# A minibinder against UPF0235 protein H0W35_04040

The target was UPF0235 protein H0W35_04040 from an Actinomycetes bacterium.

Target sequence, possibly one domain of the protein: MEGPSTRLRLRVSPGAPRSEIVGSHGEAWKVRVAAAPESGKANRAVADLLAATFEIPRARITIVNGKTSRDKTVVVEGLTSEVAGERLSVPAGAR

Starting minibinder: QELWNPDYTDPDYSISELVEIYYNYRNNGYKSYKKQVKDAIKEKLKKSGGKIYSDDDDILVYLP

This is the structural model for those sequences.
């Protein structure tokens, strides 16, 4: 699909009781996911968290690198880097 | 399903984060992951001078 896309680097902590955006961590965003460190479960939880955070369909979120790593690269379609950064910077309680 | 190393000994995990993960794995029956997290808490506390006491299901952490 045409339109803006953005590339995100994530540092993922699996096994959390809830999925949440923790904040920026160097050049990456630190996230927690409520899933065991199995690639299908944890990766699905990452996509679900981002979809909810950005208010877009999960289909627009693709893990393009690091499927078996805490350090993941994700492409988000339909969102500029500026908007993605703004949405990721909002504390969970402020939404 | 491919497995990946969560690396709970990484310095970017805090003690409080690891305690939350420990109880989440305990509550969901993930015995192997639970043990991995407990071992990581022990290592982190050893470096900081803290202590951990545990039984089968519970942990108690003392900070220096």
């Amino acid at each position: 699909m045409e339109g803006p896309s953005t590339r995100l680097r994530l540092r993922v902590s699996p096994g959390a009781p809830r999925s949440e955006i923790v904040g920026s961590h160097g050049e990456a965003w630190k996230v927690r996911v409520a899933a065991a460190p199995e690639s299908g479960k944890a990766n699905r939880a990452v996509a679900d968290l981002l979809a909810a955070t950005f208010e877009i369909p999960r289909a627009r979120i693709t893990i393009v690198n690091g499927k078996t790593s805490r350090d993941k690269t994700v492409v988000v379609e339909g969102l500029t880097s500026e908007v993605a950064g703004e949405r990721l910077s909002v504390p969970a309680g402020a939404r | 399903q491919e497995l990946w190393n969560p690396d709970y000994t990484d310095p970017d995990y805090s003690i409080s984060e690891l305690v939350e993960i420990y109880y989440n794995y305990r509550n969901n029956g993930y015995k192997s992951y639970k043990k991995q997290v407990k071992d990581a808490i022990k290592e982190k506390l050893k470096k900081s001078g803290g202590k951990i006491y545990s039984d089968d299901d519970d942990i108690l952490v003392y900070l220096p």

All structures and binding outcomes described here were computed by a predictive model, and none was measured in an experiment.

## The binder's helices and the start of its chain

The first variant carried p.Tyr25Ser, in the binder's first helix, and was far less likely to bind, by the model. Tyr25 had rested against target Gly15 and Ala36, small residues that leave room for a broad ring to lie close to the backbone. With serine, the binder could not be placed reliably, perhaps because so short a side chain left that surface uncovered. The starting design remained the incumbent, the best design so far and the basis for the next variant.

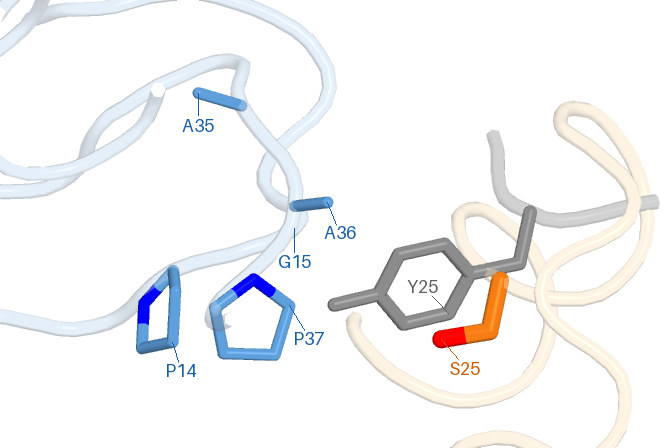
The change p.Tyr25Ser, with the old side chain in gray, the new one in orange, and target residues including Gly15, Ala36 and Pro37 in blue. Throughout, dashed lines are the polar contacts of just the one model drawn; the text counts only contacts that most of the models share.

With p.Glu17Gln, earlier in the same helix, predicted affinity fell. Glu17 had formed salt bridges with target Lys30 and Arg32, packed against Arg32 and hydrogen-bonded to target Ser13. Glutamine keeps the shape but drops the charge, so it probably gave up the salt bridges without offering anything in exchange. The modelled complex was too uncertain to confirm this, and the change was discarded.

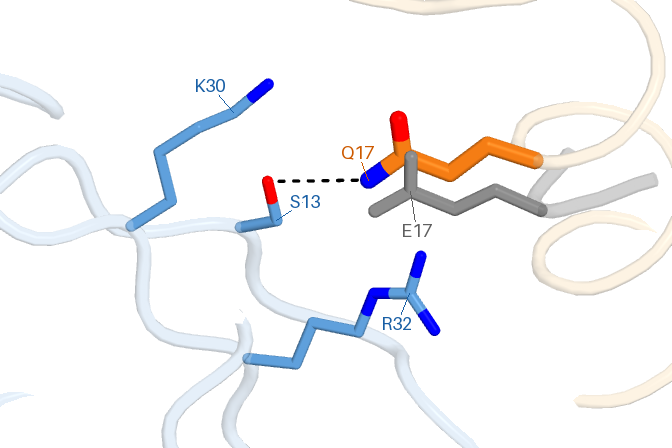
The change p.Glu17Gln beside target Ser13, Lys30 and Arg32.

Combining p.Asn24Asp in the first helix with p.Tyr33Leu in the second gave a much poorer predicted binder. Asn24 had hydrogen-bonded to the backbone of target Gly15 and Ala16 and touched Pro17, while Tyr33 had covered target Ala36 and Pro37. Aspartate lacks the amide's hydrogen-bond donor, and leucine lacks the ring's flat face. Either loss could have mattered, but no dependable structure emerged and the two effects could not be separated. Neither change was kept.

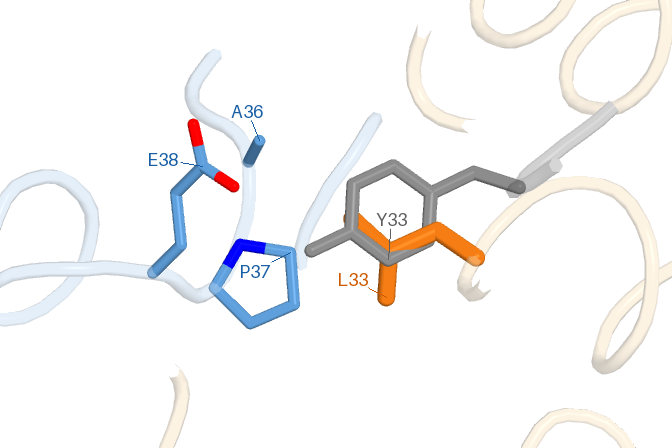
The change p.Tyr33Leu near target Ala36, Pro37 and Glu38.

A variant pairing p.Glu2His, in the N-terminal loop, with p.Tyr33Glu was expected to reduce affinity sharply. Glu2 had bonded to target Ser39 through its backbone, which histidine could in principle also do. Glutamate at binder position 33 put a charge where a ring had met the nonpolar Ala36 and Pro37 of the target. Both variants lacking Tyr33 fared badly, which suggested that the ring mattered, although neither isolated it. The new contacts could not be established, and the incumbent stayed.

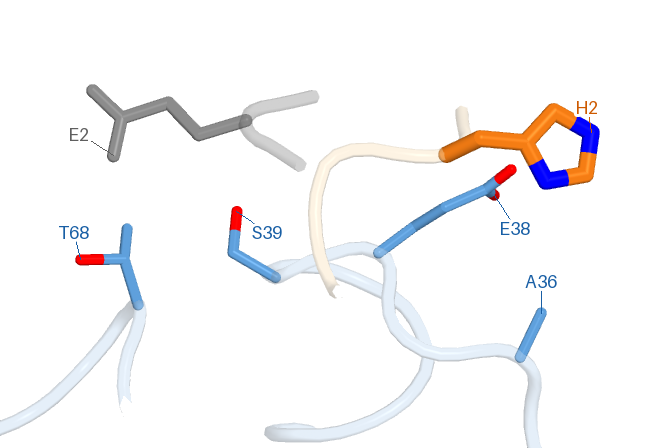
The change p.Glu2His, with the variant overlaid on the earlier design's pose, near target Glu38, Ser39 and Thr68.

## Around target Pro14 and Pro37

Predicted affinity rose with p.Pro6Ile, in the binder's N-terminal loop. Pro6 had lain against target Pro14 and Pro37, and isoleucine kept those contacts while also reaching target Arg70. Elsewhere, binder Tyr8 lost its hydrogen bond to the Pro14 backbone, and binder Asn24 no longer touched target Pro17. Proline rings and the hydrocarbon stem of arginine suit a branched nonpolar partner, so the wider packing plausibly outweighed these losses. This variant became the incumbent.

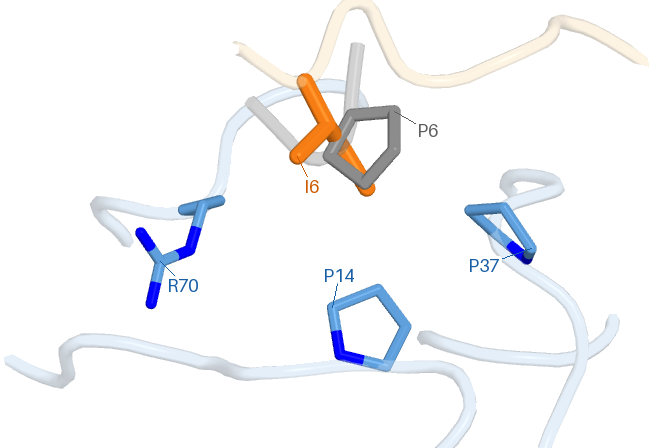
The change p.Pro6Ile among target Pro14, Pro37 and Arg70.

The change p.Tyr25Phe left predicted affinity about where it was. In the incumbent, Tyr25 now lay against target Gly15 and Pro37, and phenylalanine did the same. Set beside the serine result, this implied that the ring did the useful work and the hydroxyl was dispensable. With no clear gain, tyrosine was retained.

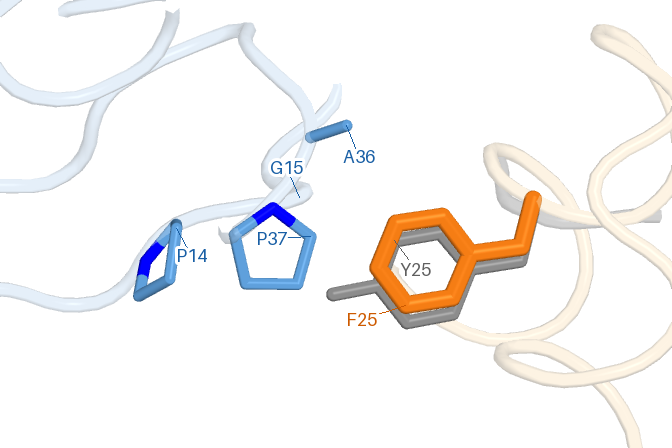
The change p.Tyr25Phe next to target Pro14, Gly15, Ala36 and Pro37.

## Outside the interface and along its edges

Together, p.Asp55Lys in the binder's first strand and p.Asp56Gly in the adjoining loop made a better predicted binder. Neither position had a lasting contact with the target before or after, so contacts did not explain the gain. The changes broke up a run of aspartates and might have eased charge repulsion or helped the chain turn, but that was conjecture. Both were carried forward, their separate contributions unknown.

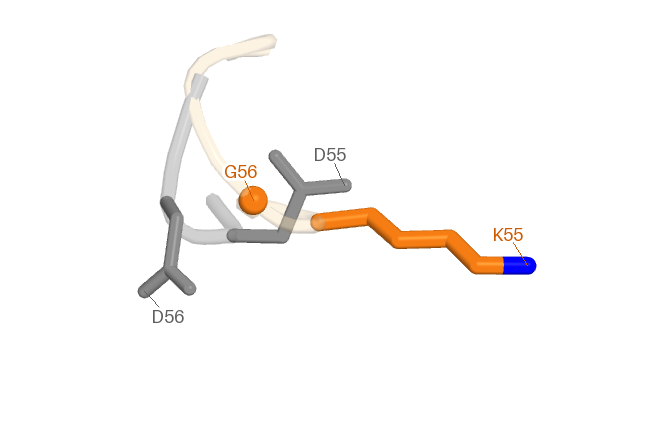
The changes p.Asp55Lys and p.Asp56Gly, with no target residue near enough to be drawn.

A variant with p.Ile21Met and p.Asn24Ala, both in the first helix, was about as likely to bind as the incumbent, by the model. Ile21 had packed against target Gly15, and Asn24 had bonded to the backbone of Gly15 and Ala16. Their replacements only grazed this target loop. Binder Trp4 also lost its contact with target Ser39, binder Asp12 its backbone hydrogen bond to Lys30, and binder Glu17 its salt bridge to Arg32. The contacts did not explain why these losses cost so little. Neither change was adopted.

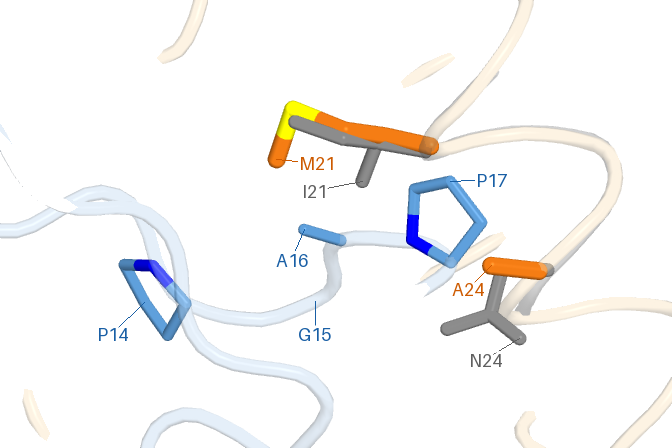
The changes p.Ile21Met and p.Asn24Ala along target Pro14, Gly15, Ala16 and Pro17.

At the binder's N-terminus, p.Gln1Asn made no appreciable difference to predicted affinity. Gln1 had merely brushed target Ser39, whereas asparagine hydrogen-bonded to target Glu38 and Ser39 and to the backbone of Ser39 and Gly40. Binder Trp4 meanwhile lost its packing against Ser39. Hydrogen bonds at an exposed chain end compete with water and restrict motion, which may be why they brought no net benefit. Gln1 stayed.

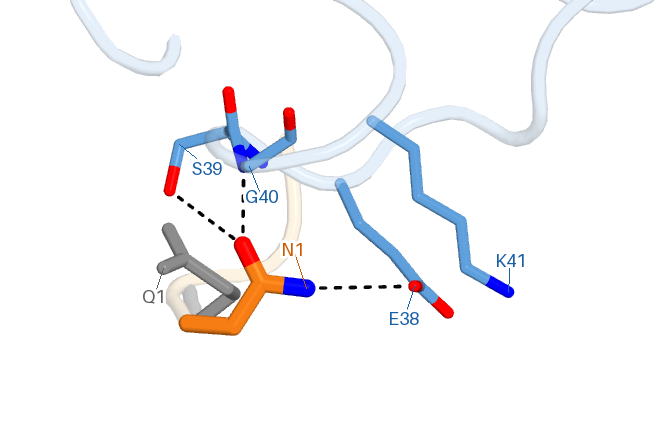
The change p.Gln1Asn near target Glu38, Ser39, Gly40 and Lys41.

## The target's Gly15 loop and neighbouring basic residues

Tried again on the incumbent that now carried Lys55 and Gly56, p.Tyr25Phe was roughly level by the score. Either ring again lay against target Gly15 and Pro37, supporting the view that this site called for an aromatic face more than a hydroxyl. The incumbent was unchanged.

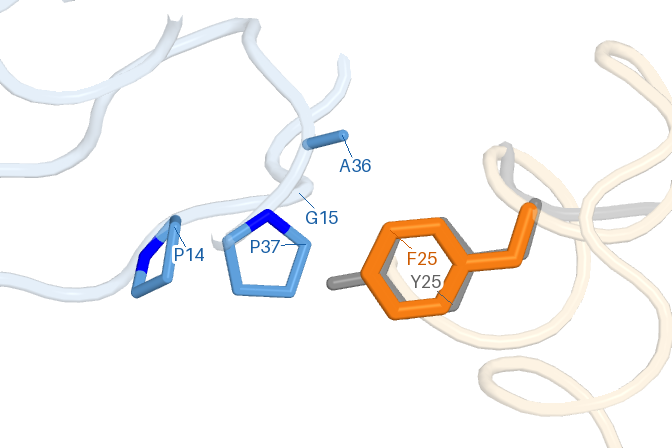
The change p.Tyr25Phe in the later design, with target Pro14, Gly15, Ala36 and Pro37.

The change p.Glu17Ala was expected to reduce affinity. Glutamate's hydrogen bond to target Ser13 and its salt bridges to Lys30 and Arg32 disappeared, and alanine made no persistent contact. Binder Tyr13 gained packing against target Ser13, but binder Trp4 lost its contact with Ser39 and binder Asp12 its backbone bond to Lys30. As with glutamine, the likely problem was that interactions were removed with little to replace them. The change was dropped.

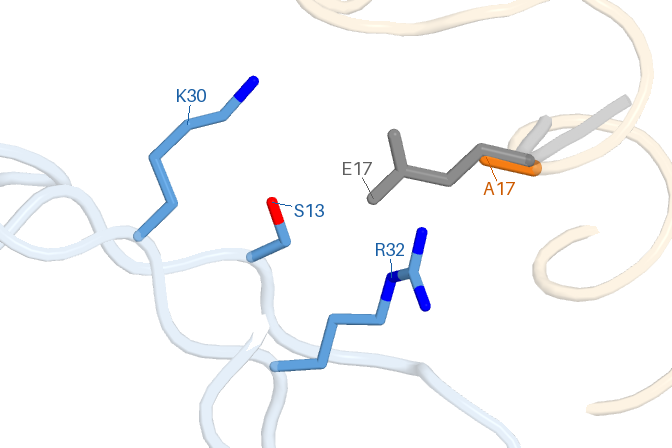
The change p.Glu17Ala facing target Ser13, Lys30 and Arg32.

Predicted affinity fell steeply when p.Asp12Trp, in the loop before the first helix, was combined with p.Tyr25Ile. Asp12 had formed salt bridges with target Arg11, Lys30 and Arg70, and its backbone had bonded to Lys30. Tryptophan brought bulk and no charge to this basic cluster, while isoleucine removed the ring that had covered target Gly15 and Pro37. Either could have done harm, and the model found no trustworthy arrangement of the complex. Both changes were set aside.

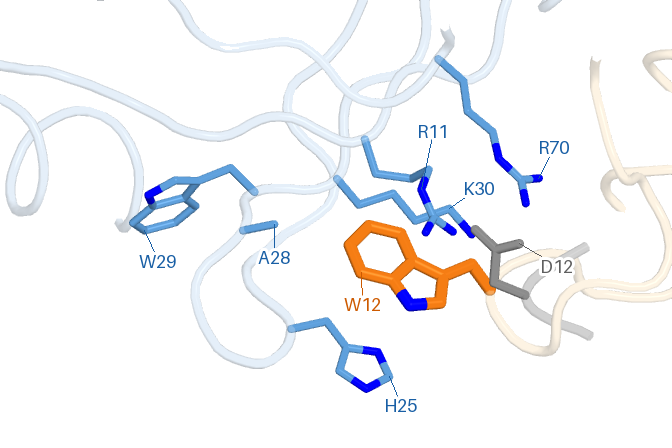
The change p.Asp12Trp among target residues including Arg11, His25, Lys30 and Arg70.

With p.Ile21Thr, the design was more likely to bind, by the model. Threonine packed against target Gly15 just as isoleucine had, and the differences lay elsewhere. Binder Asp10 gained a salt bridge to target Arg70, and binder Asp12 and Tyr13 gained packing against target Arg11 and Ser13, respectively. Tyr13 lost its hydrogen bond to Arg70, and binder Glu17 its salt bridge to Arg32. A smaller, more polar side chain may have let the helix settle differently against the exposed target backbone. Thr21 entered the incumbent.

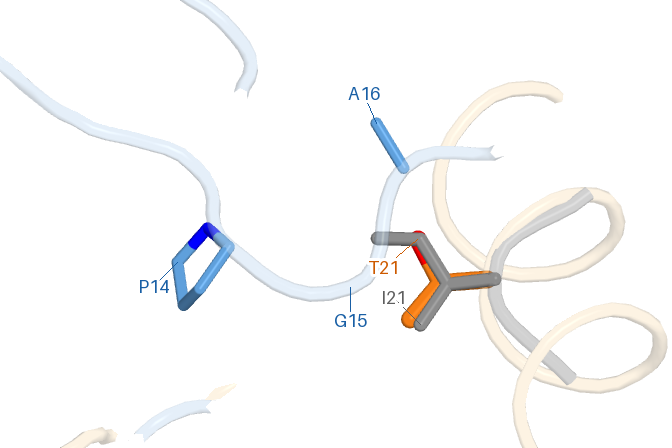
The change p.Ile21Thr beside target Pro14, Gly15 and Ala16.

## The binder's N-terminal loop

The variant p.Trp4Leu was inferior by the score. Trp4 had filled a pocket lined by target Val12, Pro14, Pro37, Glu38, Ser39, Ala42, Thr68, Ser69 and Lys72, and had hydrogen-bonded to the backbone of Lys67. Leucine preserved the backbone bond to Pro37 and part of the packing, but no longer reached Val12, Glu38, Ser69 or Lys72, and had no donor for Lys67. Binder Leu3 and Asp12 also lost packing against target Glu38 and His25, although binder Glu17 regained its bridge to Arg32. The pocket appeared to favor the large indole ring, and Trp4 was kept.

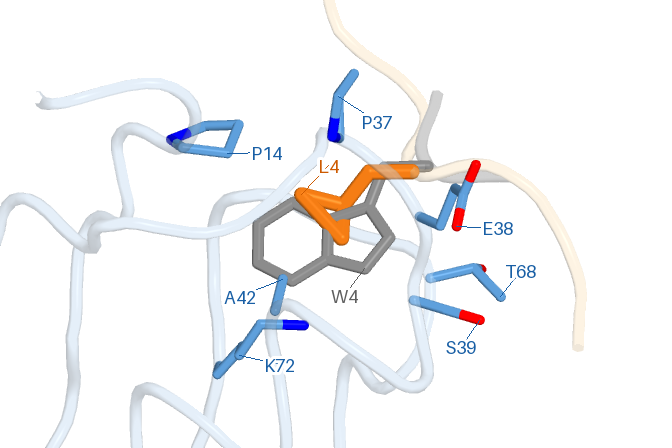
The change p.Trp4Leu surrounded by target residues including Pro14, Pro37, Ala42, Thr68 and Lys72.

On its own, p.Asp12Tyr gave a far poorer predicted binder. Tyrosine was well supplied with contacts: it lay against target Arg11, His25 and Lys30, bonded to Ser13 and the Arg11 backbone, and kept the backbone bond to Lys30. However, the salt bridges to Arg11, Lys30 and Arg70 were gone, and binder Ile6 and Tyr13 lost their packing against Arg70. New packing by binder Asp10 and Tyr33 did not make up the difference. Matching charge seemed to matter more here than covering surface, in keeping with the earlier tryptophan variant, and Asp12 remained.

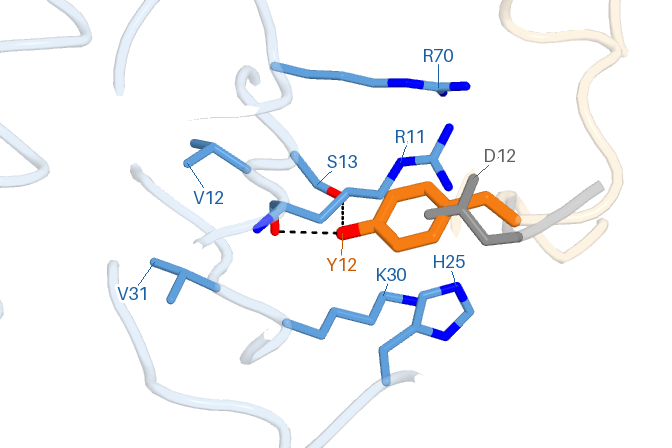
The change p.Asp12Tyr with target residues including Arg11, Ser13, His25, Lys30 and Arg70.

Predicted affinity dropped with p.Gln1Tyr. In this incumbent, Gln1 had skimmed the target from Glu38 to Lys41, whereas tyrosine made only a glancing contact with Ser39. The ring apparently found nowhere to bury itself, though such faint contacts explained little. The change was not retained.

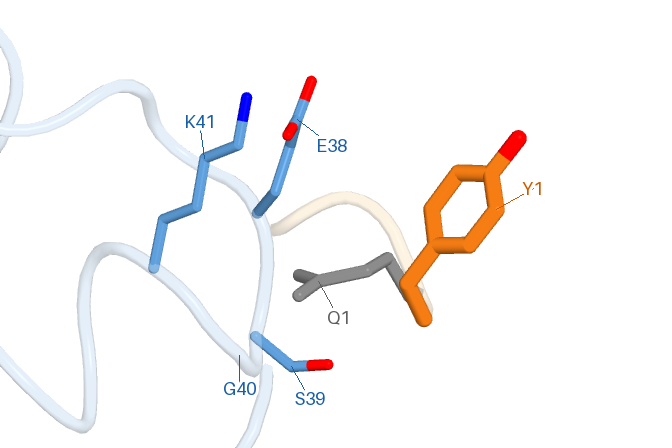
The change p.Gln1Tyr near target Glu38, Ser39, Gly40 and Lys41.

## Beside target Ala16 and Arg32

Back in the first helix, p.Glu17Leu was expected to enhance affinity. By this stage Glu17 held a hydrogen bond to target Ser13 and a salt bridge to Lys30, and leucine exchanged these for packing against Ala16 and Arg32. New hydrogen bonds ran from binder Trp4 to target Ser39, from binder Tyr13 to the Pro14 backbone, and from binder Thr21 to the Gly15 backbone. Binder Asn5 lost a backbone bond to target Thr68, and binder Asp12 its packing against Arg11 and His25.

A negative charge was therefore not essential at position 17. Leucine seemed to supply what glutamine and alanine had not, a nonpolar surface that fitted against the target's alanine and arginine. Those earlier variants lacked Thr21, however, so the surrounding sequence may also have counted. The leucine variant became the incumbent.

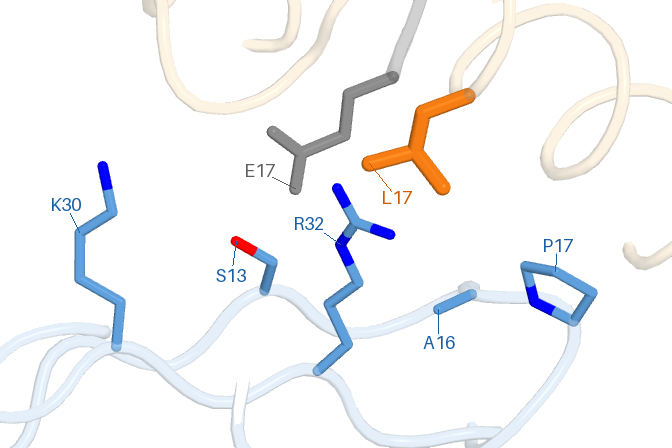
The change p.Glu17Leu with target Ser13, Ala16, Pro17, Lys30 and Arg32.

The change p.Leu17Ile left the design much less likely to bind, by the model. Isoleucine lost the packing against target Ala16 and Arg32 and found no stable substitute. Binder Trp4 lost its bond to target Ser39, and binder Asp10 and Asp12 lost salt bridges to Arg70 and Lys30, respectively. A new bridge from binder Glu20 to Arg32 and contact between binder Tyr33 and Ala36 did not compensate. The two side chains are isomers, so shape was the likely cause: isoleucine branches closer to the backbone and fits less readily into a helix. Leu17 was kept.

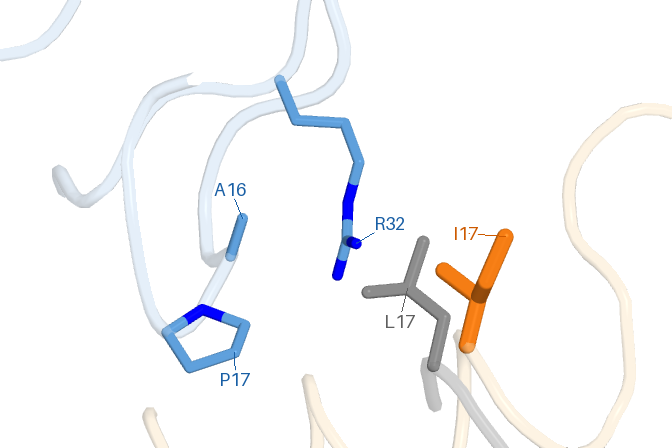
The change p.Leu17Ile beside target Ala16, Pro17 and Arg32.

## The interface as a whole

The best design overall carried p.Pro6Ile, p.Glu17Leu, p.Ile21Thr, p.Asp55Lys and p.Asp56Gly. It was a far better predicted binder than the starting design, and its interface was modelled with confidence.

Final sequence: QELWNIDYTDPDYSISLLVETYYNYRNNGYKSYKKQVKDAIKEKLKKSGGKIYSKGDDILVYLP

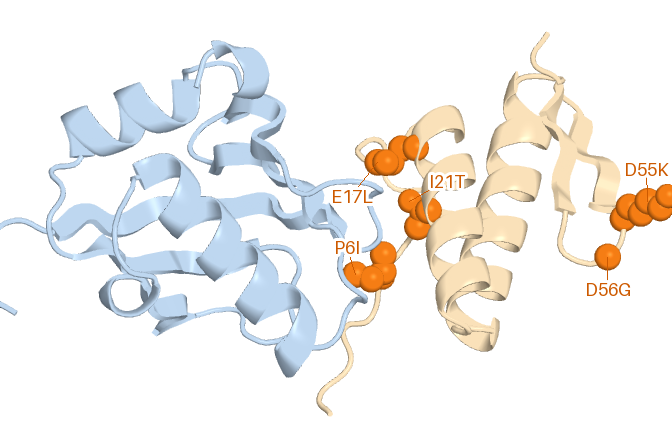
The whole final complex, with the target in pale blue, the binder in pale orange, and side chains that differ from the start as orange spheres.

In the binder's N-terminal loop, the predictions favored tryptophan at position 4 to fill the pocket around target Pro14, Pro37 and Thr68, with isoleucine at position 6 extending the packing to Arg70. They favored aspartate at position 12 against target Arg11, Lys30 and Arg70. Binder Asp10 and Tyr13 also engaged this region, although neither was varied.

Along the helices, the predictions favored leucine at position 17 against target Ala16 and Arg32, threonine at position 21 against Gly15, and either tyrosine or phenylalanine at position 25 over Gly15 and Pro37. Support for keeping Tyr33, and for Lys55 and Gly56 outside the interface, came only from paired changes.

The choices to avoid, by the model, were shrinking Trp4 to leucine, trading the charge of Asp12 for aromatic bulk, removing the ring at position 25, putting tyrosine at position 1, and using glutamine, alanine or isoleucine at position 17. Added contacts alone did not ensure higher predicted affinity, which appeared to depend on each side chain suiting the shape and charge of its site.